Student: Which surface of the target does the binder cover?

Tutor: It covers a stretch of strands, with neighbouring loops and a short helix, on an Hfq-related RNA-binding protein from an unclassified Chamaesiphon.

Student: Here is the target: MSELDVNLPSTRQTQGSIKDKIEVSIKLLTGDVFVGRIVWQDPQCLFFTDTNDRKTLISRRAIAYIQYQ

And here is the starting design, a 92-residue minibinder: SEVEEAFRRLDDFIRSVKASEGGADYVVIVEIGGVRLVIYPFGESEEFRRKFERLLRELARAVISEGLSPEELERIRLRIMEKMSELAERLQ

Computed backbone of the complex, before any changes:
């Protein structure tokens, strides 16, 4: 099981977006797009909330890319 | 319990998976305790997808019937994600 590597630039960018509550767009491999904020992360997933406070736990494997504002 | 039996069936399914099973590019979405889980099971056929979704729906139903605390629900959601990582490793 992999662990979250806090030294990776990508991990640090996500941590910063969580702290500063930066809006992000998460695009899934299917093309679906989620817009909102990342609340927390672990090695397998991102905990995400949209502008309506709908909570979603997203597998990292489902993510094509993340756009930070 | 119903929840543990549902996990046992999911475990049995994961153990039966073969690395040669290719599939369509899709995600599975299930709701556990008010939180949507977005899962990419990776490398499975349409039949695999239907069986997998059925097992997750059975687990979701079992969770509702047991009336679990918020902390227990969080543990279950994370346990599901751990199982999905295990599944992904077996398919790769």
């Amino acid at each position: 099981m992999s662990e979250l590597d806090v030294n990776l630039p990508s991990t640090r960018q996500t941590q910063g977006s969580i702290k500063d509550k930066i809006e992000v767009s998460i695009k899934l491999l299917t093309g679906d797009v989620f817009v909102g904020r990342i609340v927390w992360q672990d090695p397998q997933c991102l905990f995400f909330t949209d502008t309506n406070d709908r909570k979603t736990l997203i597998s990292r494997r489902a993510i094509a890319y993340i756009q930070y504002q | 319990s119903e929840v543990e039996e549902a996990f046992r069936r999911l475990d049995d399914f994961i153990r039966s998976v073969k690395a040669s099973e290719g599939g369509a590019d899709y995600v599975v979405i299930v709701e556990i305790g008010g939180v949507r889980l977005v899962i990419y099971p990776f490398g499975e056929s349409e039949e695999f997808r239907r069986k997998f979704e059925r097992l997750l729906r059975e687990l979701a139903r079992a969770v509702i019937s047991e009336g679990l605390s918020p902390e227990e629900l969080e543990r279950i959601r994370l346990r599901i994600m751990e199982k999905m990582s295990e599944l992904a490793e077996r398919l790769q």

How do they fit together?

Tutor: The binder's second strand pairs with the target's backbone at Lys55, Leu57 and Ser59, while the loop after it and the third helix lie against target Arg61. All structures and binding effects here are computed, not measured. Each round edits the reference, meaning the best design so far.

Student: What does methionine in place of Ile39, in the binder's second strand, do?

Tutor: It is expected to reduce affinity sharply. Ile39 only grazes target Ser59, yet the variant has no reliable predicted binding mode. Perhaps the branched isoleucine helps hold the pairing strand in shape.

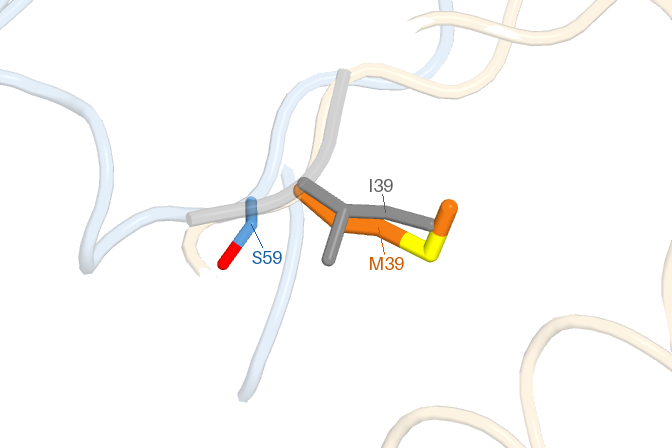
Methionine in place of Ile39 near target Ser59, with the old side chain gray, the new one orange and target residues blue. The close-ups each come from a single predicted structure, whose polar contacts are dashed; the discussion ignores those that don't recur across predictions.

Student: And isoleucine in place of Val38, with arginine in place of Phe42?

Tutor: A large loss of affinity is expected. Val38, on the pairing strand, sits against target Leu28 and Ile58, and the loop residue Phe42 against target Arg61. The variant cannot be placed with confidence. Crowding or repulsion between arginines could contribute, but this round doesn't separate them.

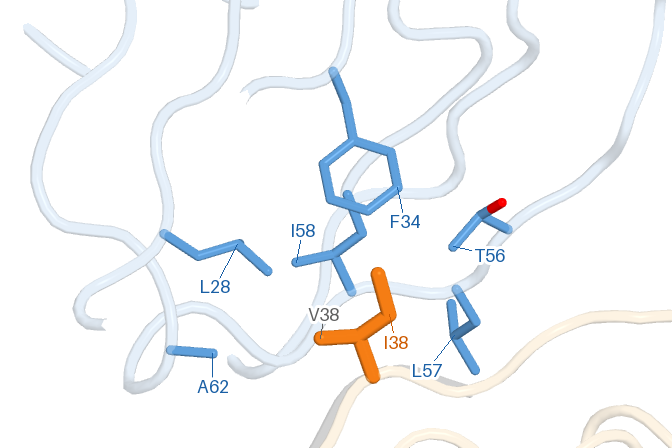
Isoleucine in place of Val38, with target Leu28, Phe34, Thr56 and Ile58.

Student: What about glutamine in place of Asp25 and aspartate in place of Glu74?

Tutor: Affinity is expected to stay about the same. Asp25, in a loop, brushes target Leu29 and Thr30, and Glu74, in the third helix, brushes target Trp40. Neither replacement keeps a steady contact, so those touches seem dispensable.

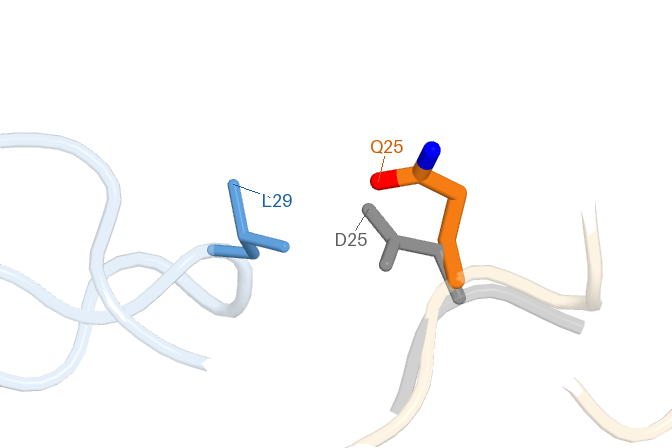
Glutamine in place of Asp25, near target Leu29.

Student: How does valine in place of Ile76, in the third helix, fare?

Tutor: It is expected to enhance affinity, and the variant becomes the reference. Neither side chain makes steady contact with the target, but binder Met81 now reaches target Cys45. The smaller residue may let the helix settle differently.

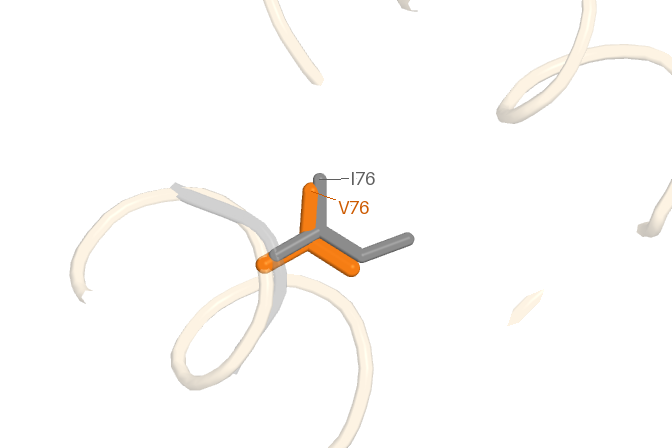
Valine in place of Ile76, with no target residue close enough to draw.

Student: Suppose we have phenylalanine in place of Tyr40, in the loop after the pairing strand?

Tutor: That is expected to reduce affinity. Both rings rest on target Leu29, Arg61 and Ala62, so the contacts don't explain it. The missing hydroxyl is the only chemical difference, which suggests that it matters.

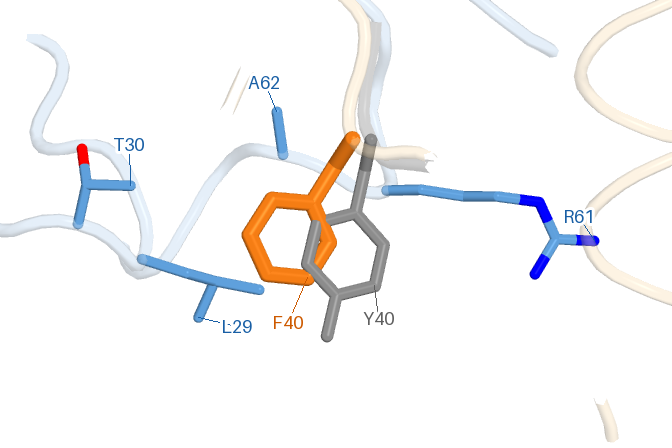
Phenylalanine in place of Tyr40, among target Leu29, Thr30, Arg61 and Ala62.

Student: And tryptophan in place of Gly34, together with leucine in place of Tyr40?

Tutor: Expected affinity falls steeply, and no dependable complex emerges. Gly34 lies in a loop just touching target Lys55, where a bulky ring may strain the backbone. Leucine, meanwhile, lacks the flat face that Tyr40 offers target Leu29 and Arg61. Either could be responsible.

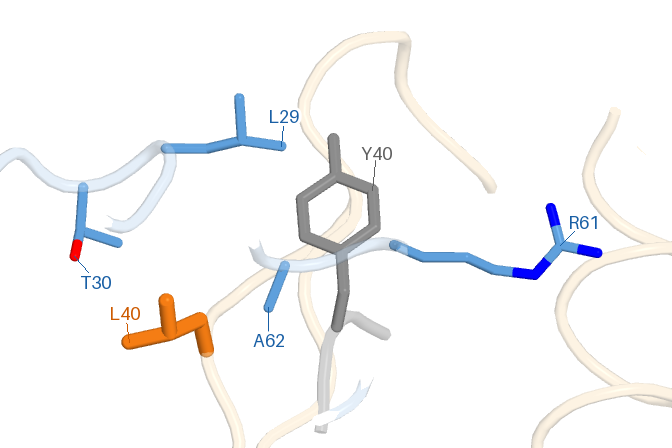
Leucine in place of Tyr40, laid onto the earlier design's pose, with target Leu29, Arg61 and Ala62.

Student: What happens with methionine in place of Asp25 and glutamine in place of Leu37?

Tutor: The pair is expected to reduce affinity greatly. Asp25 only skims target Thr30, whereas Leu37, on the pairing strand, makes a nonpolar contact with target Leu57. The variant's position is uncertain. I suspect the polar glutamine, which is a poor partner for leucine, though it isn't tested alone.

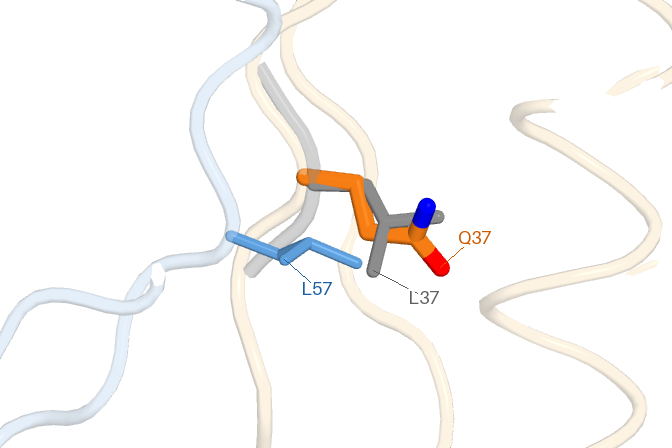
Glutamine in place of Leu37, beside target Leu57.

Student: What about glutamine in place of Phe42?

Tutor: No real change in affinity is expected. The ring leans on target Arg61 and glutamine hardly reaches it, so this loop contact appears to contribute little. The reference keeps phenylalanine.

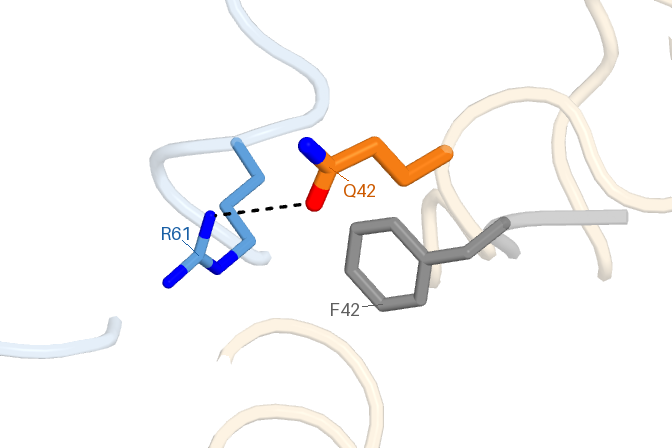
Glutamine in place of Phe42, beside target Arg61.

Student: And glutamine in place of Val27, with aspartate in place of Tyr40?

Tutor: Together they are expected to reduce affinity severely. These loop residues cover target Thr30 and the patch formed by Leu29, Arg61 and Ala62, and the variant finds no convincing placement. Aspartate could in principle attract Arg61, but both edits give up nonpolar surface, which may matter more.

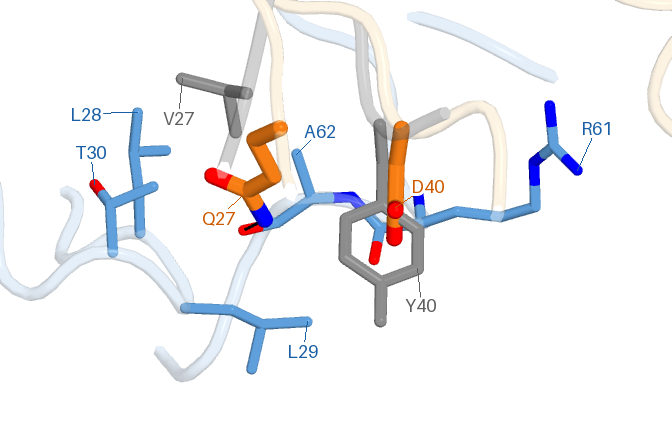
Glutamine in place of Val27 and aspartate in place of Tyr40, with target Leu29, Thr30, Arg61 and Ala62.

Student: How about leucine in place of Glu31 and tryptophan in place of Met81?

Tutor: Affinity is expected to drop a long way. Glu31, in the first strand, has no steady target partner, while Met81, in the third helix, nestles against target Cys45, Leu57 and Ser59. No trustworthy arrangement is predicted afterwards. Rigid tryptophan may not fit where flexible methionine does, though the leucine could also disturb the binder.

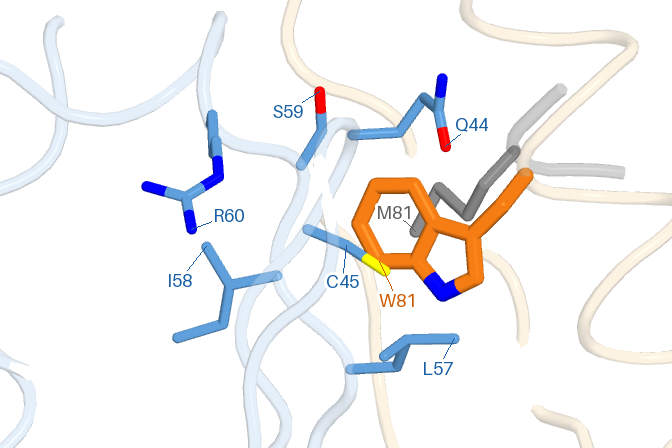
Tryptophan in place of Met81, laid onto the earlier design's pose, with target Cys45, Leu57 and Ser59.

Student: What does isoleucine in place of Val38 do alone?

Tutor: It is expected to reduce affinity substantially. In this reference, valine rests on target Ile58. Isoleucine also reaches target Leu28, Phe34 and Thr56, and keeps the backbone hydrogen bonds to Leu57 and Ser59. The contacts don't account for the loss, and touching more residues evidently guarantees nothing.

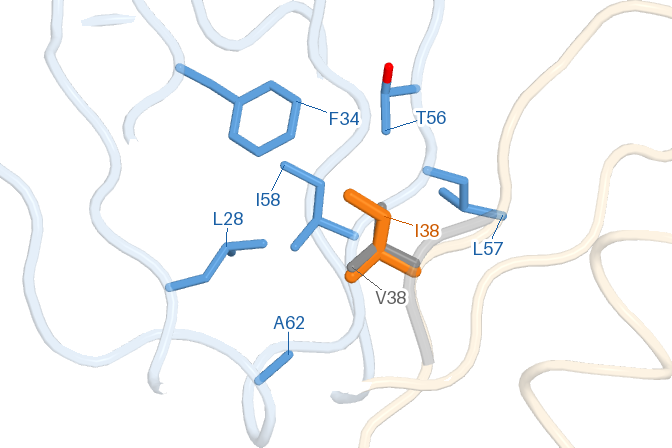
Isoleucine in place of Val38, among target Leu28, Phe34, Thr56 and Ile58.

Student: And glutamine in place of Val27, with lysine in place of Ser85?

Tutor: A steep decline in affinity is expected, with no credible pose. Val27 sits on target Thr30, and Ser85, in the third helix, lightly touches target Gln44 and Arg61. Lysine might repel that arginine, but glutamine at 27 also appears in an earlier heavy loss, so both are suspect.

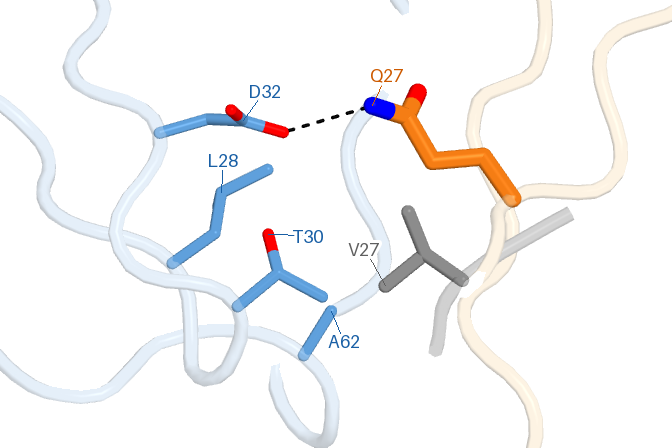
Glutamine in place of Val27, near target Leu28, Thr30, Asp32 and Ala62.

Student: What about leucine in place of Glu2 and asparagine in place of Ser85?

Tutor: These are expected to enhance affinity, and both enter the reference. Position 2, in the first helix, has no steady target contact either way. Asparagine goes beyond serine's light touch, settling against target Gln44 and hydrogen bonding to Arg61. A neutral amide suits these polar partners and is the likelier cause, although leucine may help the fold.

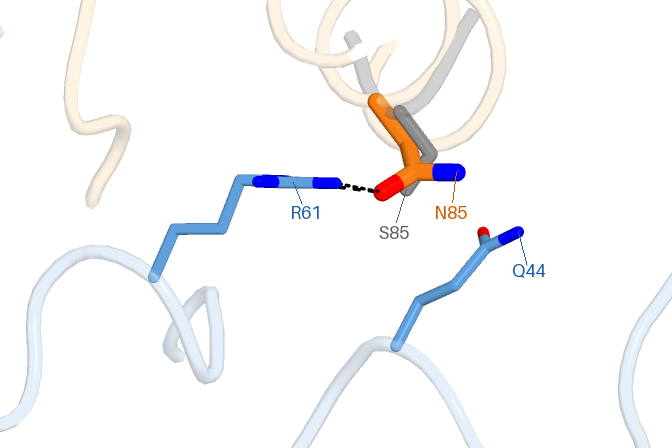
Asparagine in place of Ser85, with target Gln44 and Arg61.

Student: How do proline in place of Asp25 and methionine in place of Tyr40 fare?

Tutor: They are expected to reduce affinity. Proline loses a faint contact with target Thr30 and constrains its loop. Methionine still covers target Leu29, Arg61 and Ala62, but without a ring or hydroxyl. That fits a preference for tyrosine, though proline may share the blame.

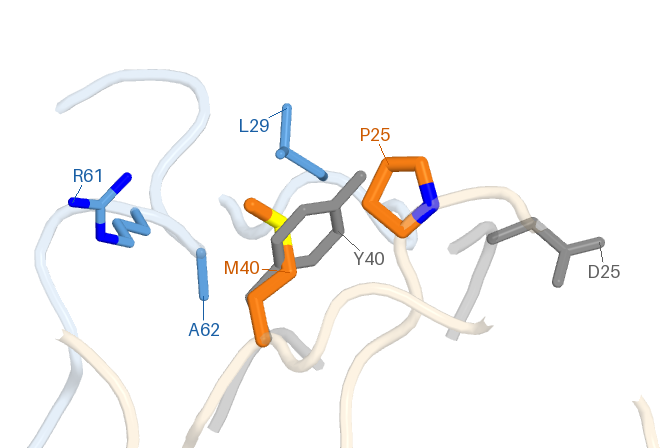
Methionine in place of Tyr40 and proline in place of Asp25, with target Leu29, Arg61 and Ala62.

Student: And lysine in place of Arg36, with asparagine in place of Ala88?

Tutor: Expect a large reduction in affinity. Arg36, on the pairing strand, lies against target Arg54 despite their like charges, and hydrogen bonds to target Thr56. Lysine keeps the backbone pairing and still touches Thr56, but loses both of those interactions. Binder Val35 also slips off target Phe47. In the third helix, position 88 meets target Arg61 either way, so the lost contacts point toward the lysine without proving it responsible.

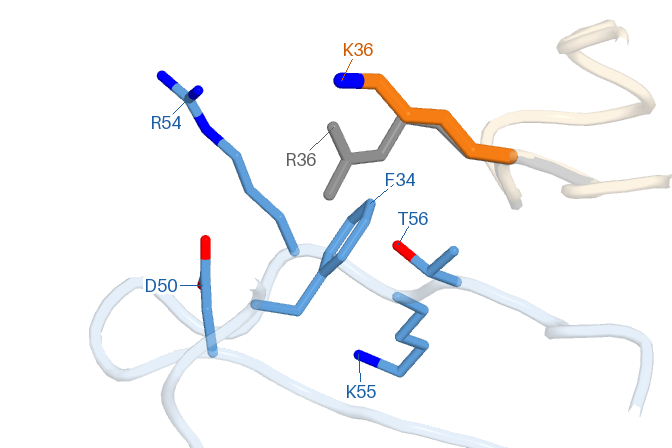
Lysine in place of Arg36, near target Arg54, Lys55 and Thr56.

Student: What about isoleucine in place of Val38, with methionine in place of Glu74?

Tutor: This combination is expected to enhance affinity, and it becomes the reference. Isoleucine keeps the strand pairing and adds target Phe34 and Thr56 to valine's partners, Leu28 and Ile58. Glu74 has no steady partner, whereas methionine lies on target Trp40 and Phe47, an aromatic patch suited to a flexible nonpolar chain. Since isoleucine alone fares badly in an earlier reference, methionine plausibly drives the gain, but the edits may depend on each other or on those at 2 and 85.

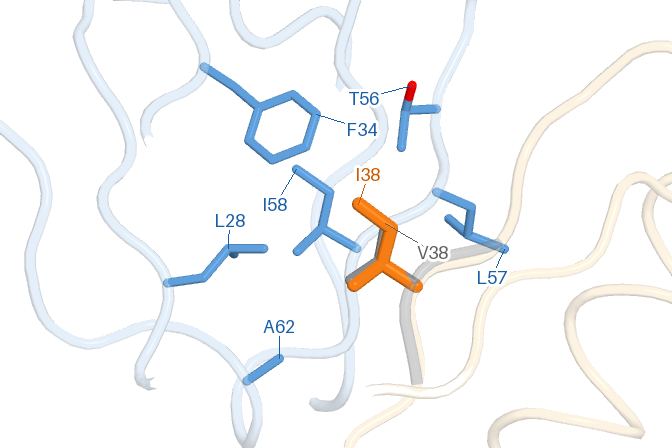
Isoleucine in place of Val38, with target Leu28, Phe34, Thr56, Leu57 and Ile58.

Student: And phenylalanine in place of Tyr40, with aspartate in place of Glu89?

Tutor: Affinity is expected to suffer greatly. Phenylalanine keeps tyrosine's contacts with target Leu29, Arg61 and Ala62, and aspartate, in the third helix, turns a glancing contact with Arg61 into a salt bridge. Removing the hydroxyl is unfavorable alone too, but the contacts don't explain a loss this large.

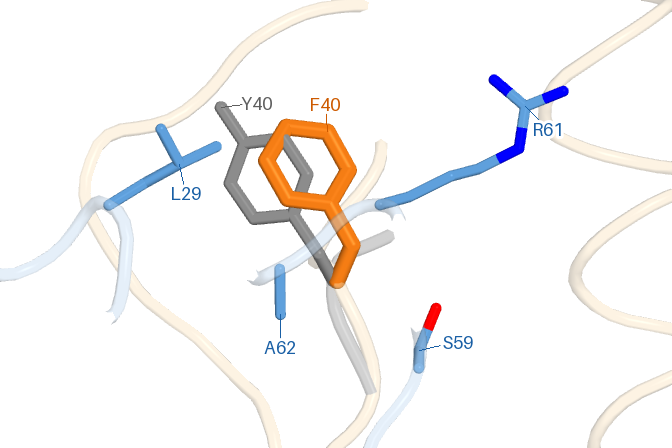
Phenylalanine in place of Tyr40, near target Leu29, Ser59, Arg61 and Ala62.

Student: What do serine in place of Glu82 and histidine in place of Met84 do?

Tutor: These third-helix edits are expected to reduce affinity. Position 82 only brushes target Gln44, before and after. Met84 has no steady target contact, while histidine hydrogen bonds to target Ser59 and leans on Arg61. The cost may lie within the binder, since both replacements favor a helix less than the originals.

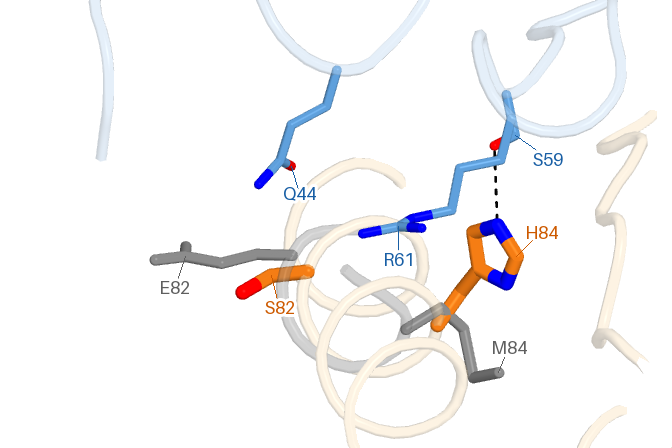
Histidine in place of Met84 and serine in place of Glu82, with target Gln44, Ser59 and Arg61.

Student: Which design comes out best overall?

Tutor: The one carrying Leu2, Ile38, Met74, Val76 and Asn85. Its interface is confidently modelled, and it is expected to bind far more strongly than the start. Its sequence is: SLVEEAFRRLDDFIRSVKASEGGADYVVIVEIGGVRLIIYPFGESEEFRRKFERLLRELARAVISEGLSPEELMRVRLRIMEKMNELAERLQ

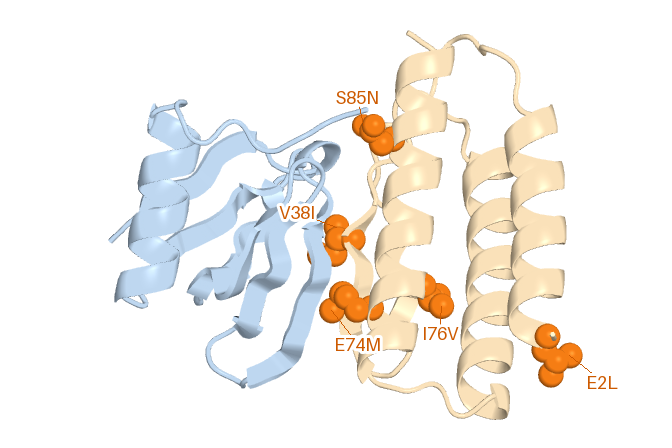
The final complex, with the target pale blue, the binder pale orange and side chains that differ from the start as orange spheres.

Student: So what does this target want from a binder?

Tutor: The predictions favor a strand paired with target Lys55, Leu57 and Ser59, carrying nonpolar side chains at binder positions 35, 37 and 38, arginine at 36 to reach target Thr56, and isoleucine at 39. Isoleucine at 38 is favored only in the design that also has Met74. In the loops, they favor valine at 27 against target Thr30, and tyrosine at 40 over target Leu29, Arg61 and Ala62.

Along the third helix, they favor methionine at 74 on target Trp40 and Phe47, methionine at 81 on target Leu57, valine at 76, and a neutral hydrogen-bonding residue at 85 beside target Gln44 and Arg61, with alanine retained at 88.

They argue against replacing Tyr40 or Ile39. More tentatively, since these edits come in pairs, they disfavor polar residues at 27 and 37, bulky rings at 34 and 81, and added positive charge near target Arg61. A new hydrogen bond or salt bridge is not enough by itself to ensure better predicted binding.